Student: The starting design is a nanobody with this sequence: QVQLVESGGGLVQPGRSLRLSCAASGYDISTDLIAWYRQAPGKQRELVASINEYGTTKYADSVKGRFTISRDNGKNTVYLQMNSLKPEDTAVYYCNVPDIEYWGQGTQVTVSS

Its target is a winged helix-turn-helix transcriptional regulator from an uncultured Tateyamaria species: MARITMSLSAQALARLTCSLTGVRLPRKTVCSALTPSFAKVCPSRQFFARSAEKWTLLAIVALADGSERFCALRRRLDGVTQKMLTQTLRKLEADGLVHREPFDEMPLRVEYSLTDRGADLLPHIRALKVWAEVNYPEG

Co-folded model of the target and the binder:
Amino acid sequence: MARITMSLSAQALARLTCSLTGVRLPRKTVCSALTPSFAKVCPSRQFFARSAEKWTLLAIVALADGSERFCALRRRLDGVTQKMLTQTLRKLEADGLVHREPFDEMPLRVEYSLTDRGADLLPHIRALKVWAEVNYPEG
Amino acid sequence: QVQLVESGGGLVQPGRSLRLSCAASGYDISTDLIAWYRQAPGKQRELVASINEYGTTKYADSVKGRFTISRDNGKNTVYLQMNSLKPEDTAVYYCNVPDIEYWGQGTQVTVSS
């Protein structure tokens, strides 16, 4: 009884609040897995916007086999500029998907690797890549 | 697009001071590990000083107490203050950003009577 009434009311409220800017409802209520990523606050919408940036998903795939130095990544990512790779890695670090590790060696060395969250994301990116290699028009 | 330009080198007498600058353009160095290296003729390049994103500094034993690395993030620049210069400090000094494996072109420092 209460669960059925609550479900109908919650769905109606969630639908209404997703169309209204400035609503105070919790982010999880508005951004459920059953609701498309339309609201600006939703993590999925923010992720899709980030993923549309040219090098984001490719850089994650390039780190799949372990840590890499910057120039090694640049060589693997055909056509990436130093500026674009730097921006991509900084955004991925800020998002908690990539880890930057300095080593006190001679000469000083910095390596990039996937965090646990980045590694969790990797199978989903690989699935998209596999689909694209089979189905996407040749470039 | 990224440039690291070292400046402030020159010919000085022993005991004098120089201040080297490493100015970056096309790249924001404010959160990076930055290092100064030097290379004398016929020798391998060696670390002189480094400063990390938290401001922690490290120095080669041969320059401790005489050299100071510092950072001005407002100018996107790292400095090397070199006091009490010795003939052994004669070298080309390079600025390096390990994060992106990038080197400047270097500035000559010559300490001679």

How does the nanobody sit?

Tutor: Numbering each chain sequentially, without an antibody scheme, binder L33, Y37, L47 and P98 gather around the target's M106, P107 and L108 loop. Binder D32, E53 and E101 form salt bridges with target R90, R100 and R69 respectively, and binder D99 also pairs with R100. The structures are predictions, and binding changes are judged by a computed score, with no lab measurement.

Student: What does L33D+Y102E do in the first round?

Tutor: The modelled interaction gets weaker, so the starting design remains the template, our running best. In CDR1, L33 rests against target L108, while CDR3's Y102 has no lasting partner. The variant cannot be placed reliably. A charge beside leucine may be costly, but neither swap is tested alone.

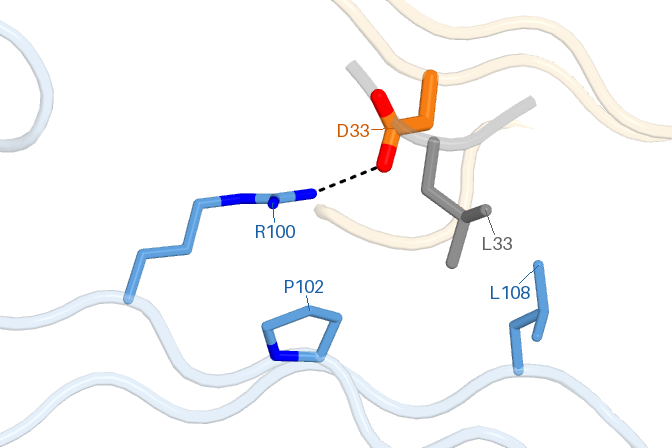
L33D is shown near target R100, P102 and L108, with the old side chain gray, the new one orange and target residues blue. Only one of the repeated predictions is pictured each time, with dashes for its possible hydrogen bonds; some don't hold up in repeat predictions, and the text doesn't count them.

Student: And E53W, in CDR2?

Tutor: It is far superior by the score and becomes the template. The salt bridge to target R100 gives way to packing across R100, P102 and V110. A broad ring probably suits this patch because it can cover both arginine and nonpolar neighbors. CDR1 also resettles, with binder T31 now reaching target R90 and R100.

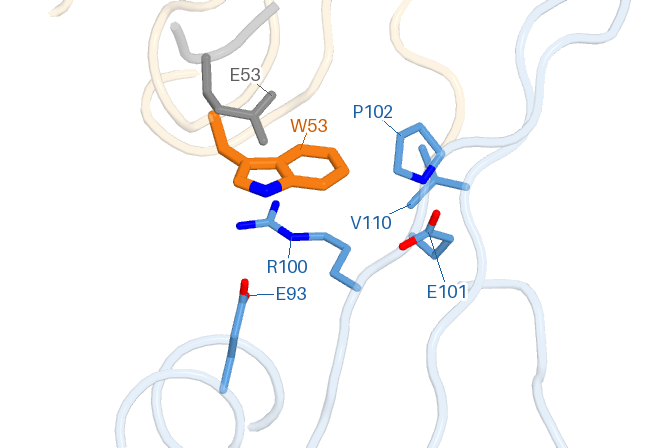
E53W is shown with target R100, P102 and V110.

Student: How does S50A+E101S fare?

Tutor: The modelled interaction gets much weaker. CDR2 position 50 only grazes target L108 either way. In CDR3, E101 pairs with target R69 and lies against C71, whereas serine hardly reaches them. That loss is the likelier cause, though the swaps come together.

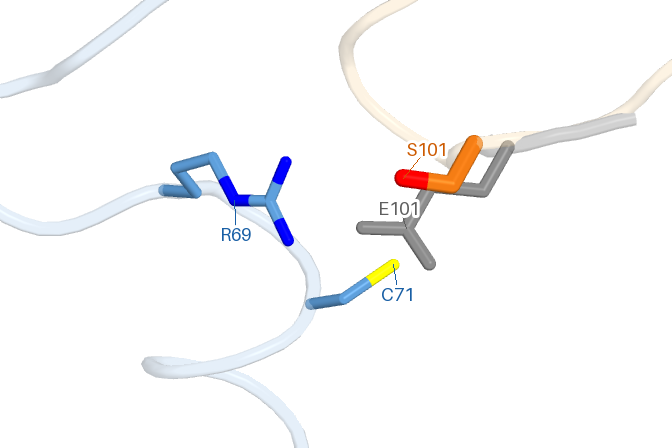
Binder E101S appears beside target R69 and C71.

Student: What about L33Q+W53T+Y54F?

Tutor: It is far inferior by the score, with no dependable placement. In the template, binder L33 contacts target L108 and V110, W53 covers its patch, and neighboring Y54 just brushes target E93. Glutamine adds polarity and threonine offers less surface, so lost packing is plausible.

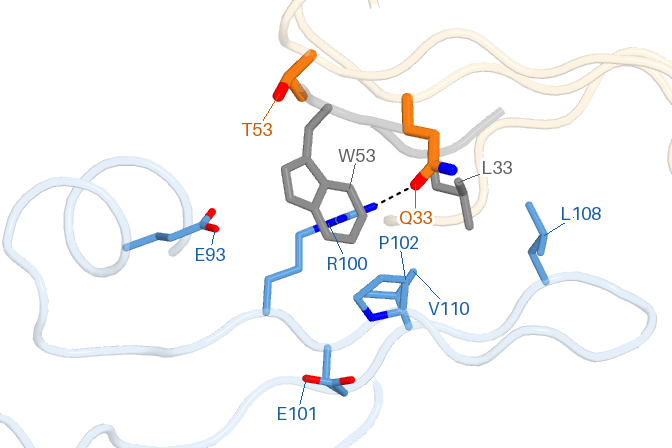
L33Q and W53T are drawn with target R100, P102, L108 and V110.

Student: Where does Y27T+N96V+P98G lead?

Tutor: To a much weaker modelled interaction and a shifted pose. CDR1 position 27 loses target Q82. In CDR3, V96 gains target L108, but G98 scarcely meets L108 and V110, where proline fits closely. Glycine may also loosen the loop, although its share of the loss is unknown.

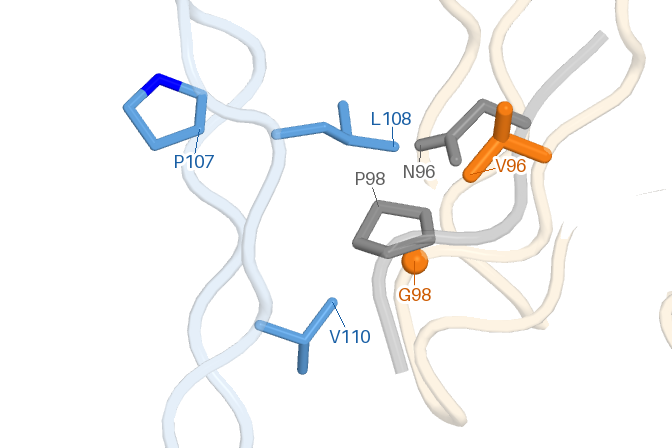
P98G and N96V appear with target P107, L108 and V110.

Student: What comes of Y27R+L33I+D99Y?

Tutor: By the score it is far inferior, and its pose is uncertain. Besides altering CDR1's contact residues, it removes CDR3's D99, which in the template pairs with target R90, lies against F70 and hydrogen bonds to Y112. Tyrosine cannot supply that charge, which may contribute.

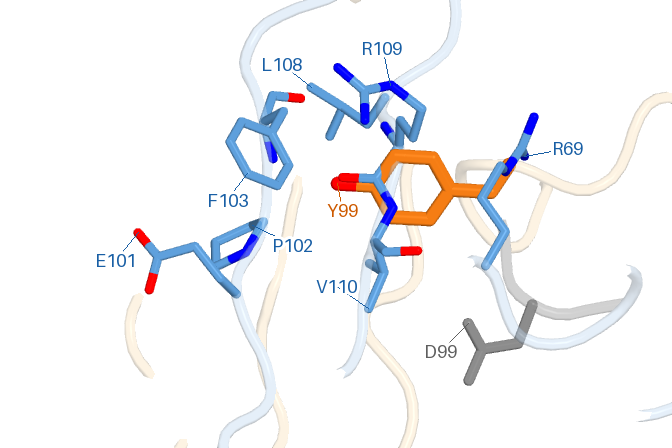
D99Y, laid onto the template's pose, is shown near target L108, R109 and V110.

Student: And the round with D32H+D99S+E101T?

Tutor: The modelled interaction becomes far weaker. Binder D32 and D99 give up the charges that pair with target R90, and binder E101 the one that pairs with R69. No trustworthy pose emerges, but the result suggests that polar side chains cannot replace these acids all at once.

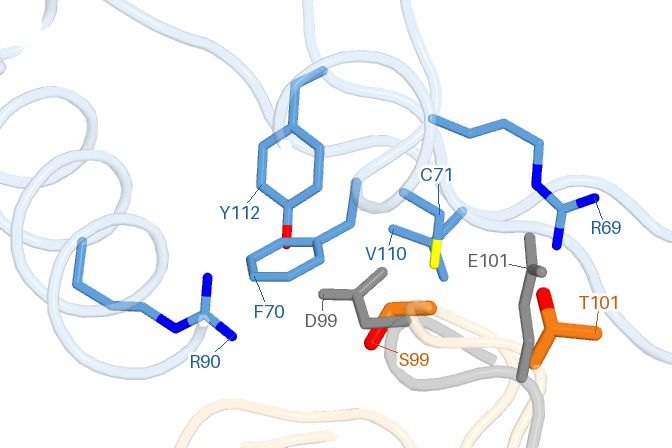
D99S and E101T, overlaid on the template's pose, appear with target R69, C71, R90 and Y112.

Student: What does T31D do?

Tutor: It is inferior by the score. Binder T31 leans on target R90 and hydrogen bonds to it, with a backbone hydrogen bond to R100. Aspartate keeps the backbone bond and forms salt bridges with both arginines. That looks favorable, so the contacts do not explain the decline.

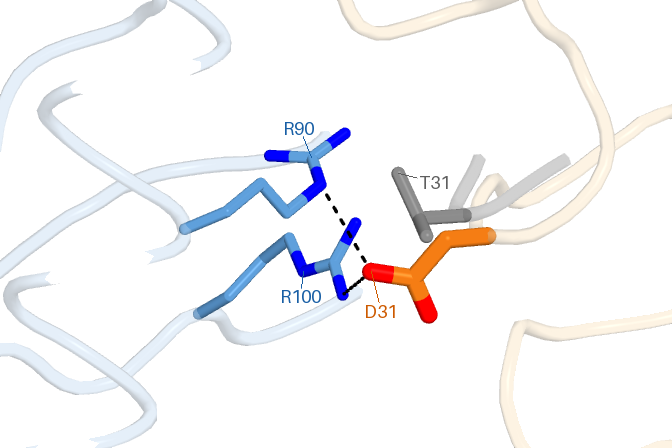
T31D is drawn with target R90 and R100.

Student: And T31Y, at the same position?

Tutor: Here the modelled interaction gets much weaker. Tyrosine keeps the packing on target R90 and the backbone bond to R100, but the hydrogen bond to R90 goes, as does binder D99's salt bridge to it. The bulky ring may disturb how that arginine is held.

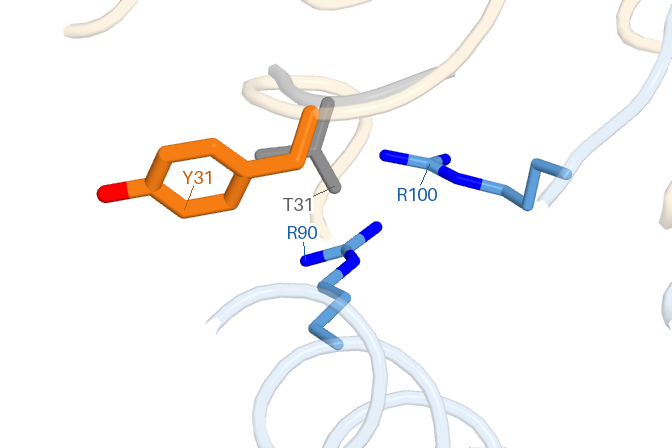
T31Y is drawn with target R90 and R100.

Student: How about T31K+D99L+E101L?

Tutor: That combination is far inferior by the score, and its placement is unresolved. Lysine would bring positive charge toward target R90 and R100, while the leucines remove acidic partners of R90 and R69. Poor charge matching is a reasonable guess.

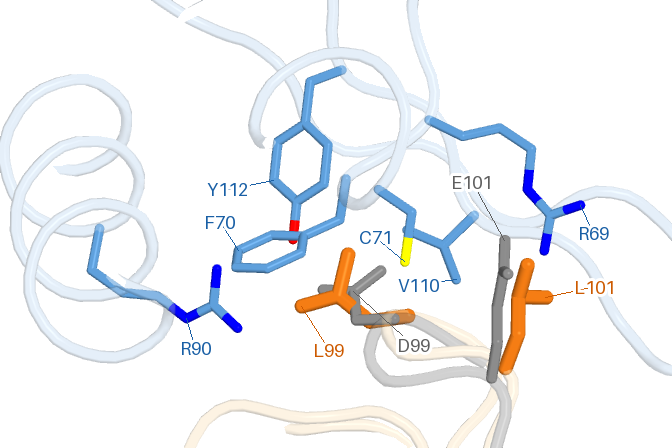
D99L and E101L, superimposed on the template's pose, appear with target R69, F70, R90 and Y112.

Student: What happens with Y27R+D99E?

Tutor: The modelled interaction gets stronger, and both swaps join the template. Where tyrosine rests on target Q82, R27 hydrogen bonds to Q82 and T86, despite the like charge of target R90 nearby. Binder E99 keeps aspartate's contacts and adds a salt bridge to target R100, perhaps through its longer reach. Binder I100 also gains target F70. Either swap, or both, could be responsible.

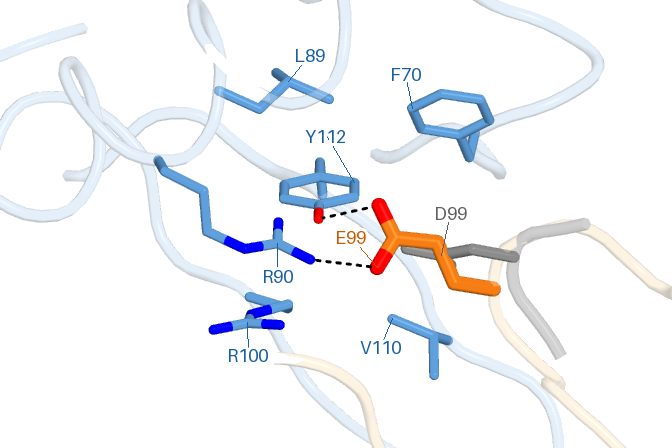
D99E is shown among target F70, R90, R100 and Y112.

Student: And T31W+P98M+E99V?

Tutor: It comes out far inferior by the score, without a credible pose. Valine cannot reproduce E99's salt bridges to target R90 and R100. Tryptophan may crowd R90, and methionine replaces a rigid proline beside target L108, but these effects cannot be separated.

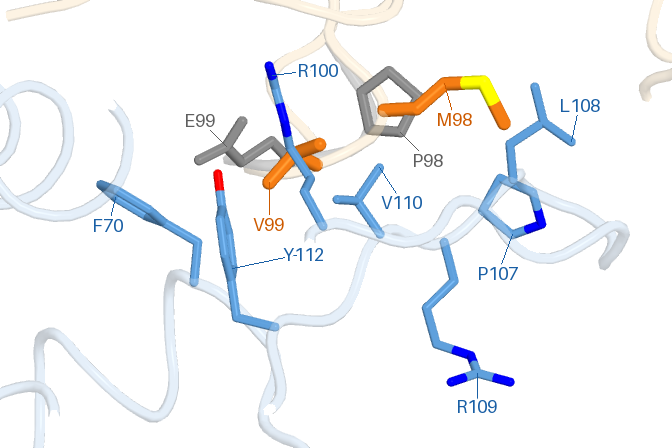
E99V and P98M, laid onto the template's pose, appear with target F70, R100, L108 and Y112.

Student: How does T31D+N52L+P98V turn out?

Tutor: It is superior by the score and becomes the template. D31 again pairs with target R90 and R100. In CDR2, L52 meets target P102, where asparagine has no stable contact, and V98 touches target R109 as well as L108. Some packing disappears, including binder L33 on L108. Since T31D alone is inferior on an earlier template, the nonpolar swaps may supply the gain, or aspartate's value may depend on its surroundings.

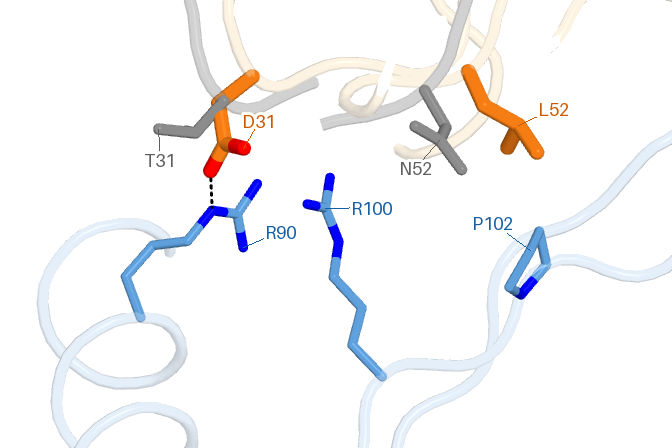
T31D and N52L are shown with target R90, R100 and P102.

Student: What about W53F+E101D?

Tutor: The modelled interaction gets weaker. Phenylalanine retains target R100 and P102 but misses V110. Aspartate loses the salt bridge to target R69 and only skims C71. Both swaps keep the chemistry but shorten the reach, which new CDR2 contacts with target D104 and E105 apparently do not offset.

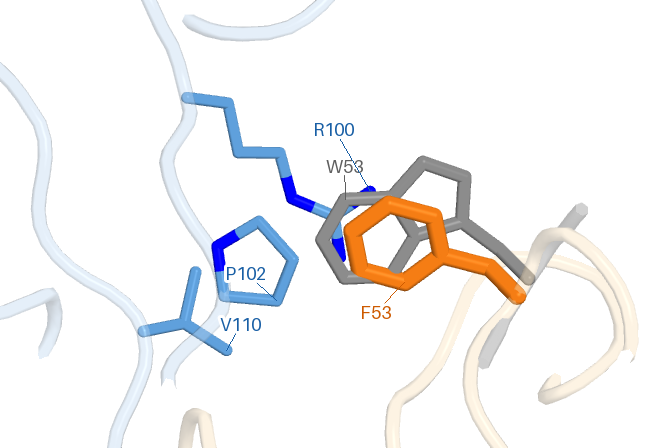
W53F appears with target R100, P102 and V110.

Student: And I100T, in CDR3?

Tutor: By the score, it is far inferior. Isoleucine touches target F70 and Q82, while threonine keeps only F70. Binder D32 also loses target R100, and W53 loses V110, though Y37 regains target P107. The larger nonpolar side chain may help seat the wider interface.

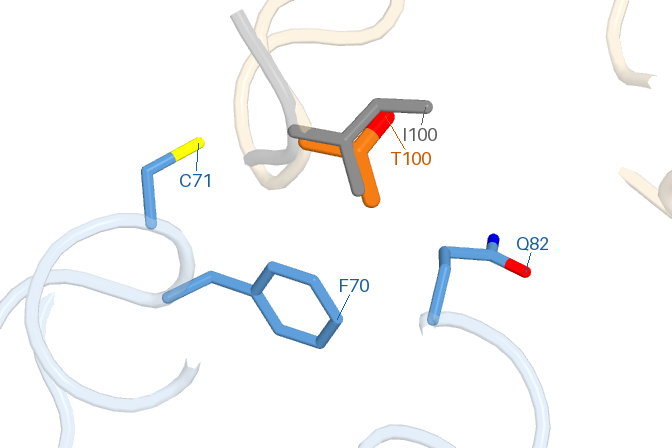
I100T is shown with target F70, C71 and Q82.

Student: Which design is best overall?

Tutor: The one carrying Y27R+T31D+N52L+E53W+P98V+D99E. It is far superior to the start by the score, and its interface is confidently predicted: QVQLVESGGGLVQPGRSLRLSCAASGRDISDDLIAWYRQAPGKQRELVASILWYGTTKYADSVKGRFTISRDNGKNTVYLQMNSLKPEDTAVYYCNVVEIEYWGQGTQVTVSS

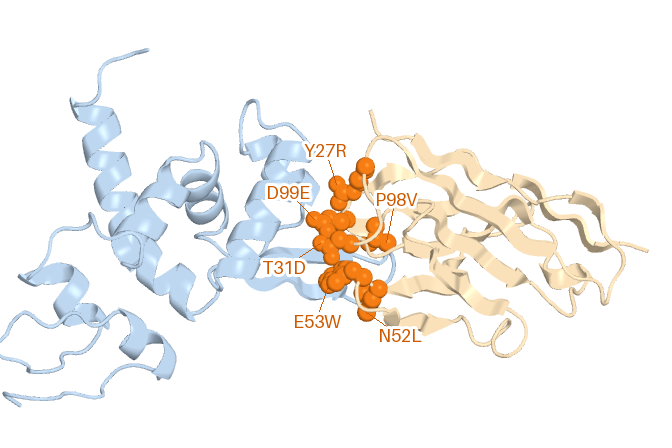
The final complex shows the target in pale blue and the binder in pale orange, with side chains that differ from the start as orange spheres.

Student: So what does this target want from a binder?

Tutor: The predictions favor long acidic side chains in CDR3: E99 between target R90 and R100, and E101 beside target R69. They also favor a broad aromatic at binder 53 over target R100, P102 and V110, and nonpolar bulk at binder 100 against target F70 and Q82. Those last two preferences rest on single swaps, so they are the clearest.

Binder R27, hydrogen bonding to the target helix, and nonpolar L52 and V98 are supported only in combination, while D31 may depend on context. Binder L33, Y37 and L47 cover the target's nonpolar M106, L108 and V110. The predictions disfavor tyrosine at binder 31, threonine at 100, and combinations that strip the CDR3 acids, shrink 53 or 101, or make 33 polar.